Biochemist: The target is a ubiquitin-like domain-containing protein from Rhizophagus irregularis.

Target sequence: MKITFTTESAEVHELEVDSQMELENIKALIETMTGIAPADQILFHHEQELTDPKKTLEQYGVIQDDILFLKKSPSSSQPSSTAAEHISQFVLSRPDLMQQLLQVSYLKDFCQLLNELNT

Starting minibinder: SNLSPAFANLSYDDQIIILEFLLILYRILERMARRKGNRRILRRARRIRIIIALEYLAAQARRDGDMRNYRINRRQIRRQQQ

Backbone model:
């Protein structure tokens, strides 16, 4: 099932989800796309808020190519620690994982795309 | 693509830590590609990040013994890799 969601900032995102995927997992995917924690995500289909984490989009009557609206709940803090801080913390706290990380194809793909972007 | 055998031998908590790190890297790459207006690299990076996010959710499901959500997330990974 392919859905589109729009944000308050007018960004448009497409997301393909499994028809049996629960809203909790859908919000986790949206977090990877937007940086908004699932607890701060308010999703609407038309005027209906999607609130039950165990329901699917189909159970809310969402169909292929439907548009959802994503609103961010006001949170008490918005300081995203910088990506540099997260990277530094990983390297300092878990240097034992670096060899396994270097073996993962996703890191090789990252390096290739970064190189292509800078050339 | 397949995760290495060394990765598969890690605990699920350690797999999750590596996948979270990769998600951060890909968010950076997407921001850079968007700033430069490179739509090809942006789409490619986004597609890979979605696969990594599904790997992350599958690892969490396995750690928690949630075989239903594990199966659903693994099926979606296969679709994304086509």
């Amino acid at each position: 099932m392919k859905i589109t969601f729009t944000t308050e900032s007018a960004e448009v995102h497409e997301l393909e989800v499994d028809s049996q995927m629960e809203l909790e997992n859908i919000k986790a995917l949206i977090e990877t796309m937007t940086g908004i924690a699932p607890a701060d995500q308010i999703l609407f289909h038309h005027e209906q808020e999607l609130t039950d984490p165990k329901k699917t989009l189909e159970q809310y009557g969402v169909i292929q190519d439907d548009i959802l609206f994503l609103k961010k709940s006001p949170s008490s803090s918005q300081p995203s620690s910088t990506a540099a801080e997260h990277i530094s913390q990983f390297v300092l706290s878990r240097p034992d994982l670096m060899q396994q990380l270097l073996q993962v194809s996703y890191l090789k793909d990252f390096c290739q795309l970064l190189n292509e972007l800078n050339t | 693509s397949n995760l290495s055998p060394a990765f598969a031998n890690l605990s699920y908590d350690d797999q999750i830590i590596i996948l979270e790190f990769l998600l951060i890297l890909y968010r950076i790459l997407e921001r850079m590609a968007r700033r430069k207006g490179n739509r090809r690299i942006l789409r490619r990076a986004r597609r890979i990040r979605i696969i990594i996010a599904l790997e992350y959710l599958a690892a969490q499901a396995r750690r928690d013994g949630d075989m239903r959500n594990y199966r659903i997330n693994r099926r979606q990974i296969r679709r994304q890799q086509q």

Structural biologist: All structures and binding effects here are computed predictions, not measurements.

Biochemist: The first trial puts p.Leu25Asn, p.Ile41Phe and p.Ile52Met into the binder. A help, a hindrance, or neither?

Structural biologist: A large predicted hindrance, so the starting design remains our reference. The original side chains meet target Ile87 and Phe110, Glu116 and Leu117, and Tyr106, respectively. The variant has no reliable pose to compare. Burying polar Asn25 could be costly, but the mutations aren't separated.

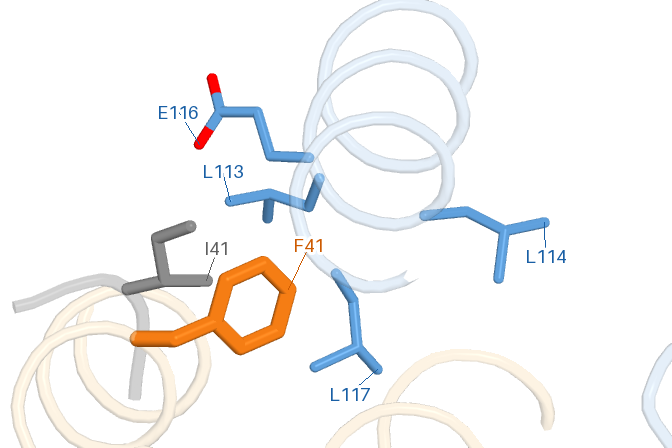
Binder p.Ile41Phe near target Leu113, Glu116 and Leu117, with the old side chain gray, the new orange and target residues blue. Only one of the repeated predictions is pictured each time, with dashes for its possible hydrogen bonds; the description keeps to bonds found in a majority of the models.

Biochemist: Is p.Ser4Pro with p.Ile51Gln a downgrade from the reference?

Structural biologist: No, a lateral move in the predictions. Ser4 only grazes target Gln103, whereas proline rests against Gln103 and Val104. Gln51 keeps isoleucine's contact with target Tyr106, though binder Glu55 loses its hold on that ring.

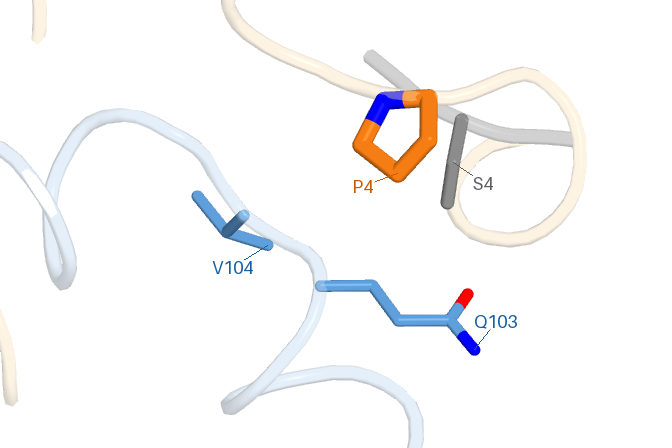
Binder p.Ser4Pro beside target Gln103 and Val104.

Biochemist: Would p.Ile41Phe, p.Ile50Phe and p.Glu55Arg be worth keeping?

Structural biologist: Not especially; computed binding barely changes. Phe41 adds target Leu113 to its contacts, Phe50 reaches target Leu29 as well as Leu15, and Arg55 hydrogen-bonds to target Tyr106 as glutamate does. Phe41 is tolerated here, so it seems unlikely to explain the first trial alone.

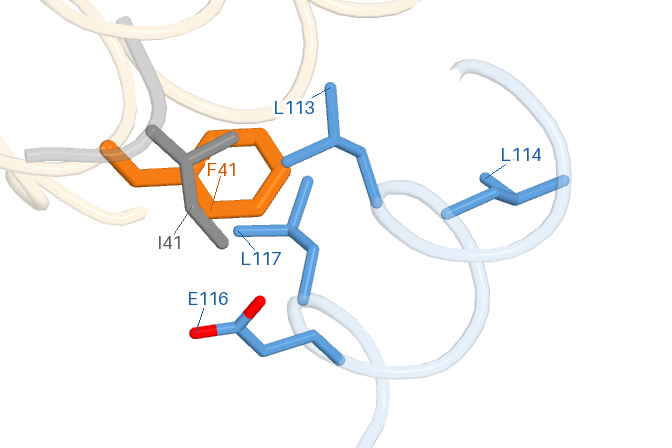
Binder p.Ile41Phe among target Leu113, Leu114, Glu116 and Leu117.

Biochemist: Are p.Leu23His, p.Leu57Met and p.Gln76Asn likely to make the binder stickier?

Structural biologist: No, predicted binding is about unchanged. His23 replaces a nonpolar contact with target Thr32 by a hydrogen bond. Met57 trades target Ala28 for Asn25, keeping Leu29. The shorter Asn76 still touches target Val17 and Met21 but loses hydrogen bonds to the Glu16 and Asp18 backbone. Gains and losses may cancel.

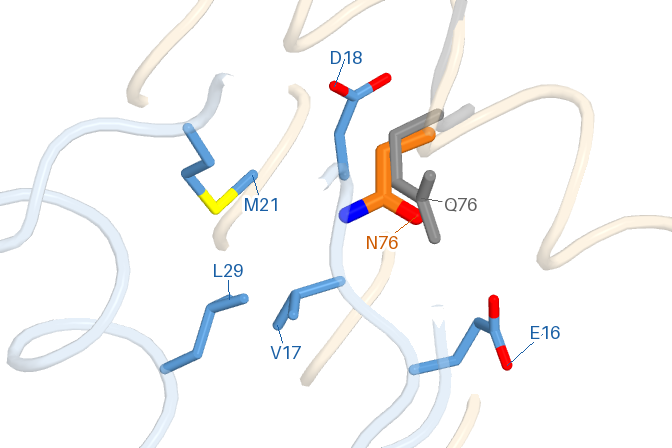
Binder p.Gln76Asn near target Glu16, Val17, Asp18 and Met21.

Biochemist: Is the p.Lys36Arg variant a stronger binder than the reference?

Structural biologist: No, it is modelled as equivalent. At the end of binder helix 2, either long, positive side chain lies against target Leu117 and hydrogen-bonds to Asn118. Arginine also bonds to the Leu117 backbone, perhaps too exposed to water to gain much.

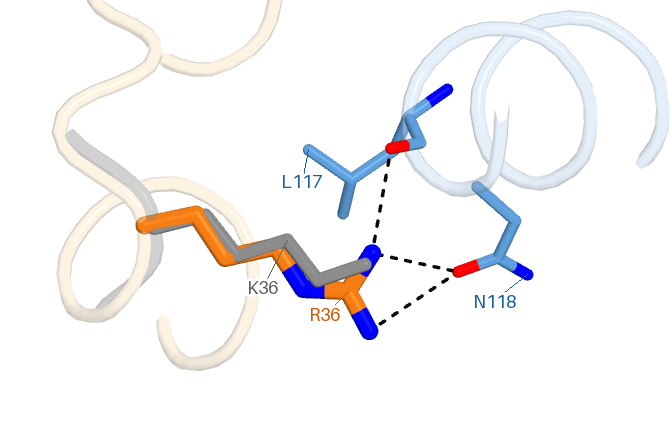
Binder p.Lys36Arg beside target Leu117 and Asn118.

Biochemist: What's the binding outcome of p.Arg46Gln?

Structural biologist: A predicted improvement, and this becomes the reference. Neither residue holds a consistent target contact in this comparison, so contacts don't explain it. Removing a charge from the binder's arginine-rich helix 3 might ease internal repulsion.

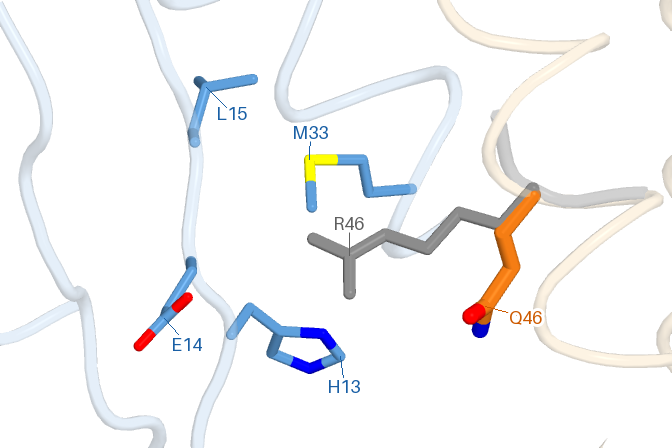
Binder p.Arg46Gln with target His13, Glu14, Leu15 and Met33.

Biochemist: Your verdict on p.Ala45Asp with p.Leu54Ile?

Structural biologist: A major hindrance to predicted binding. Both alanine and aspartate at 45 only brush target Leu113, but aspartate brings a charge near that greasy side chain. Leu54 sits against target Leu29, which the differently branched isoleucine scarcely reaches. Binder Arg49 also loses its contact with the side chain of target Thr32. Either mutation could be responsible.

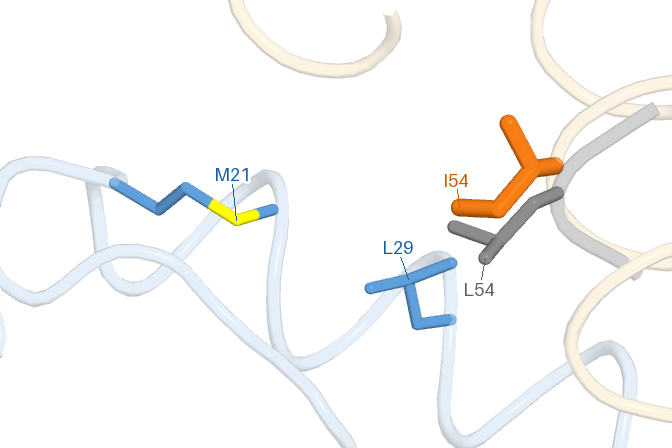
Binder p.Leu54Ile near target Met21 and Leu29.

Biochemist: Should we consider p.Arg49Ala with p.Ile50Val a downgrade?

Structural biologist: No, a large predicted upgrade, and both enter the reference. Arg49 hydrogen-bonds to target Thr32 and leans on Met33; alanine gives up nearly all of that. Yet Val50 touches target Leu15, Leu29 and Met33, where Ile50 in the reference meets only Met33. Binder Arg27 gains a salt bridge to target Glu31, and binder Arg34 a hydrogen bond to the target Met33 backbone. Smaller side chains may let the helices settle better, though the credit belongs to the pair.

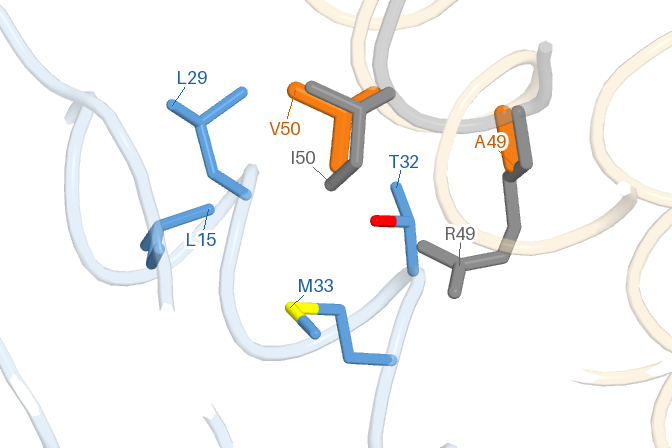
Binder p.Ile50Val and p.Arg49Ala facing target Leu15, Leu29, Thr32 and Met33.

Biochemist: If p.Ala49Arg and p.Gln76Leu were adopted, would they be worth keeping?

Structural biologist: No, computed binding declines sharply. The restored Arg49 touches target Met33 without recovering its hydrogen bonds to Thr32. Leu76 covers target Glu16, Val17, Asp18 and Met21, but cannot make glutamine's bond to the Glu16 backbone. Binder Asn2 also loses target Ser105 and Tyr106. Crowding at 49 and a lost polar partner at 76 are both plausible causes.

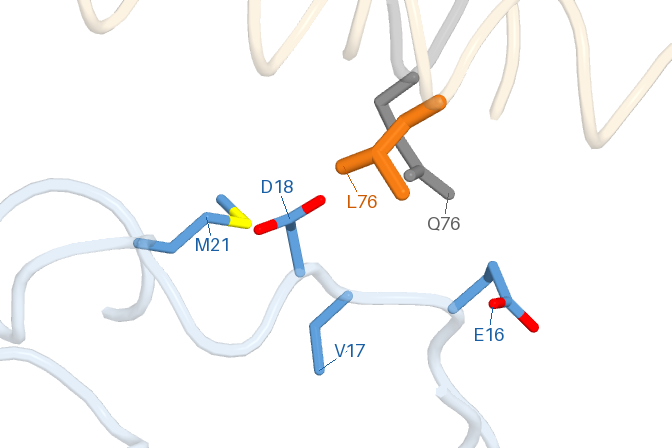
Binder p.Gln76Leu against target Glu16, Val17, Asp18 and Met21.

Biochemist: Would p.Arg31Phe with p.Leu54Arg make it stickier?

Structural biologist: No, far less sticky in the model. Binder position 31 has no lasting target contact either way. Position 54 leaves target Leu29, and arginine instead meets the Asp65 backbone and Ile67 in a different pose. Binder Arg27, Arg34 and Gln46 lose polar contacts too. I suspect a charge suits Leu54's hydrophobic site poorly.

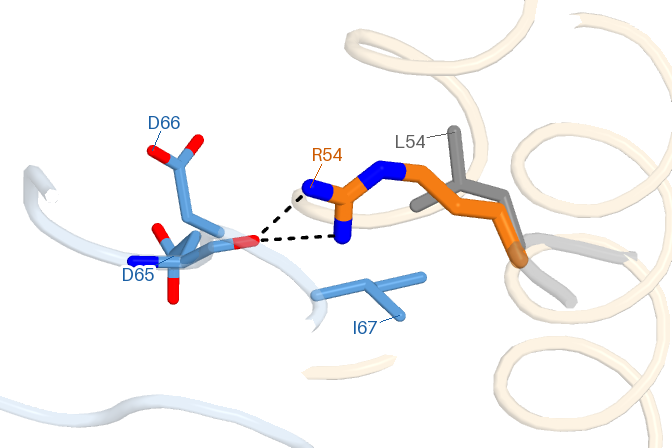
Binder p.Leu54Arg near target Asp65, Asp66 and Ile67, with the old binder laid onto the new pose.

Biochemist: Does p.Arg43Lys give a stronger binder?

Structural biologist: No, an equivalent one by prediction. Arg43 skims target Val12 and His13, while lysine keeps the charge but makes no regular contact. There seems little to lose here, and the reference stands.

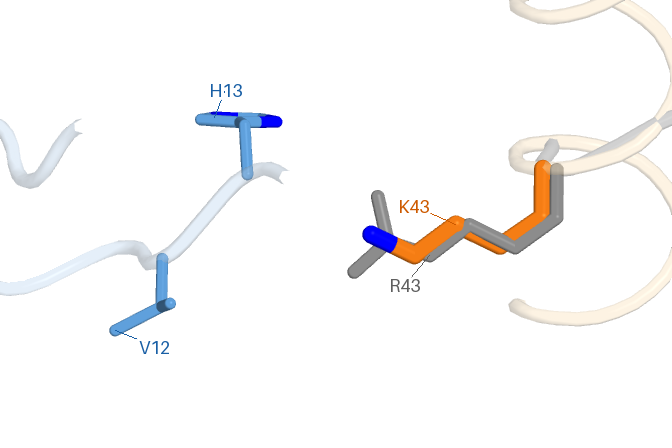
Binder p.Arg43Lys near target Val12 and His13.

Biochemist: What comes of p.Ala8Arg, p.Ile17Ala and p.Asn73Phe?

Structural biologist: An improvement in predicted binding, and all three join the reference. Position 8 stays clear of the target. Ala17 largely gives up isoleucine's packing against target Phe90 and Leu97. In helix 4, Phe73 lies against target Met21 and Asn25, which asparagine hardly reaches. That added nonpolar contact could explain the gain, but no variant isolates it.

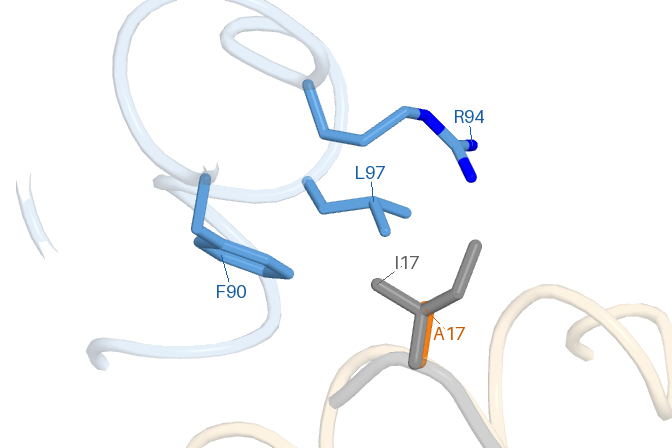
Binder p.Ile17Ala facing target Phe90, Arg94 and Leu97.

Biochemist: Do p.Leu10Gln and p.Ile41Arg help, hinder, or neither?

Structural biologist: Neither, really, in the predictions. Gln10 touches target Gln100 as leucine does. Arg41 keeps isoleucine's contacts with target Leu113, Glu116 and Leu117 and adds a salt bridge to Glu116. Binder Arg40 loses its own bridge to that glutamate, so the interaction seems merely to change hands.

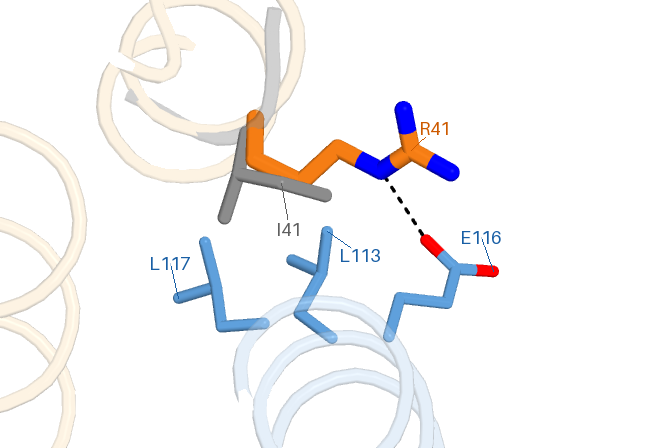
Binder p.Ile41Arg beside target Leu113, Glu116 and Leu117.

Biochemist: Is p.Met32Leu a downgrade?

Structural biologist: No, essentially a sideways step in computed binding. Binder Met32 nestles against target Leu114 and Leu117, while the shorter leucine just brushes them. Close packing here appears dispensable, perhaps because binder Leu29 and Ala33 also cover those leucines.

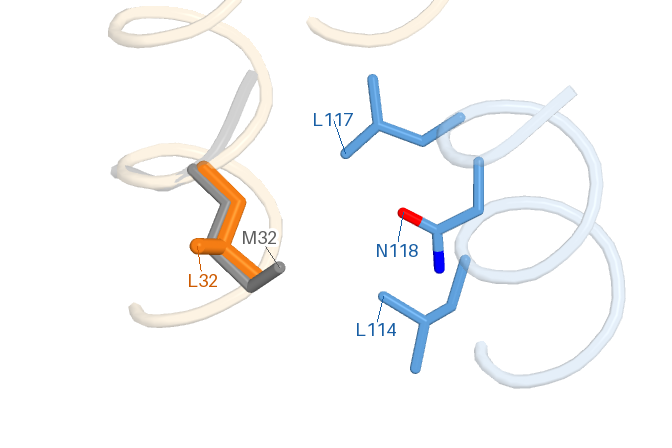
Binder p.Met32Leu near target Leu114, Leu117 and Asn118.

Biochemist: Would you keep p.Ile48Arg, p.Phe73Trp and p.Gln76Tyr?

Structural biologist: No, predicted binding falls steeply. Arg48 exchanges packing on target Tyr106 and Asp109 for a salt bridge to Asp109. Trp73 leaves target Met21 and spreads over Asn25, Ala28 and Leu29. Tyr76 keeps the bond to the target Glu16 backbone and reaches Leu29, but loses Val17 and Asp18. Binder Arg27 and Arg34 lose their salt bridges as well. The bulkier rings may displace helix 4, though Arg48 could also contribute.

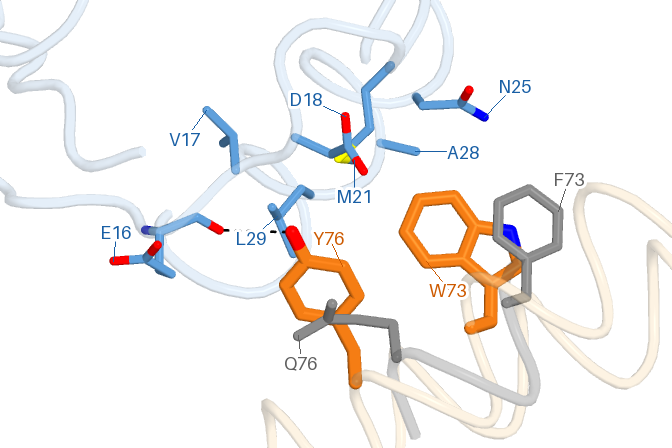
Binder p.Gln76Tyr and p.Phe73Trp near target Glu16, Asp18, Met21, Asn25 and Leu29.

Biochemist: Is p.Leu22Ile with p.Phe73Tyr likely to be stickier?

Structural biologist: No, it is predicted to be less sticky. Ile22 retains target Leu101 and picks up Val104, but loses leucine's contacts with Tyr106 and Leu107. Tyr73 hydrogen-bonds to target Asn25 and, like tryptophan, leaves Met21. The salt bridges from binder Arg27 and Arg34 disappear again. The new hydrogen bond may not repay the lost nonpolar packing.

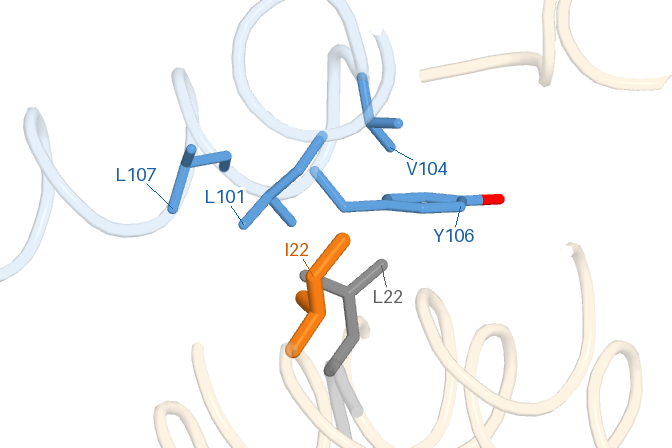
Binder p.Leu22Ile among target Leu101, Val104, Tyr106 and Leu107.

Biochemist: Does p.Ile51Gln alone bind more strongly than the reference?

Structural biologist: No, the two are modelled as equivalent. Either side chain rests on target Tyr106, as in the second trial. This spot apparently accepts a polar residue with enough carbon to meet the ring.

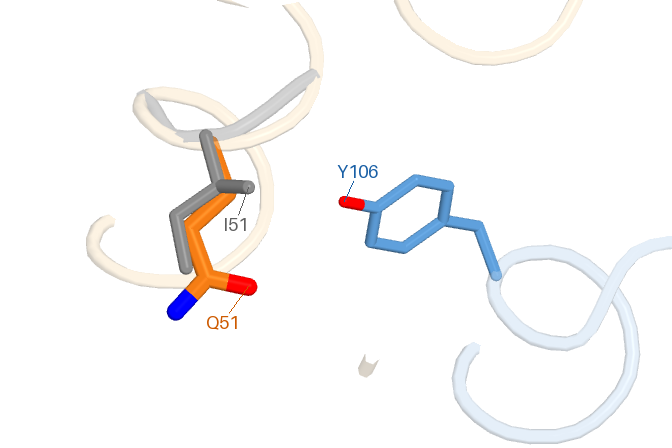
Binder p.Ile51Gln against target Tyr106.

Biochemist: And the outcome of p.Ser1Phe with p.Val50Trp?

Structural biologist: A large reduction in predicted binding. Ser1 hydrogen-bonds to target Tyr106 and Asp109, whereas Phe1 makes no dependable contact. Trp50 adds target Val17 and Leu29 to valine's Leu15 and Met33, but binder Arg43 and Gln76 lose hydrogen bonds to the target's strands. Tryptophan may wedge the surfaces apart, although phenylalanine was tolerated there earlier, and losing Ser1 could matter too.

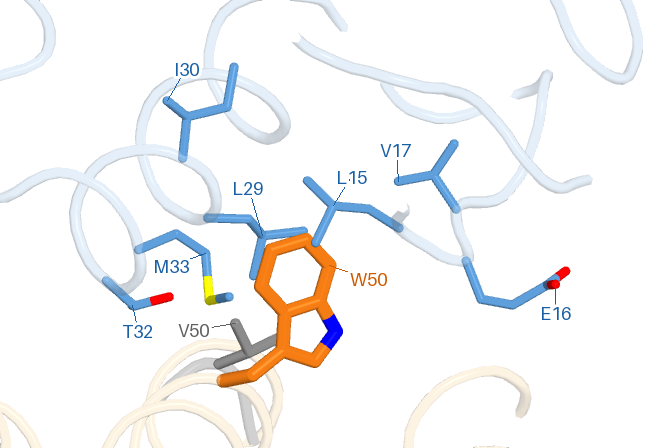
Binder p.Val50Trp near target Leu15, Val17, Leu29 and Met33.

Biochemist: Which design is best overall?

Structural biologist: The reference from the twelfth trial, carrying p.Ala8Arg, p.Ile17Ala, p.Arg46Gln, p.Arg49Ala, p.Ile50Val and p.Asn73Phe. It is predicted to bind far better than the start, with a confidently modelled interface.

Its sequence: SNLSPAFRNLSYDDQIAILEFLLILYRILERMARRKGNRRILRRAQRIAVIIALEYLAAQARRDGDMRNYRIFRRQIRRQQQ

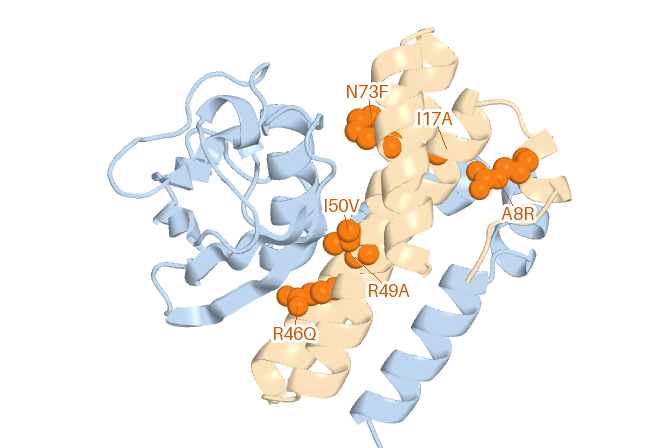
The whole final complex, target pale blue and binder pale orange, with side chains that differ from the start as orange spheres.

Biochemist: So what does this target want from a binder?

Structural biologist: The predictions favor hydrophobic coverage of two surfaces. On one, binder Phe21, Leu22, Leu25, Tyr26 and Leu29 meet the target's helical stretch from Ile87 to Leu114, with binder Ile48 and Ile52 against target Tyr106. On the other, binder Val50, Leu54 and Phe73 cover target Leu15, Met21, Leu29 and Met33. Nearby, they favor a small binder residue at 49 alongside Val50, and glutamine over arginine at 46.

Polar contacts complete the fit: binder Gln76 bonds to the target backbone, while binder Arg27 and Arg34 pair with target Glu31 and Glu11. Binder positions 32, 36, 41, 43 and 51 tolerate the alternatives tried.

The predictions argue against polar replacements for binder Leu25, swapping Leu22 or Leu54, tryptophan at 50, rings larger than phenylalanine at 73, and leucine or tyrosine at 76. Those warnings all come from combined mutations, so each is tentative. Throughout, an extra hydrogen bond or salt bridge seems to matter less than side chains sized to let the whole interface fit.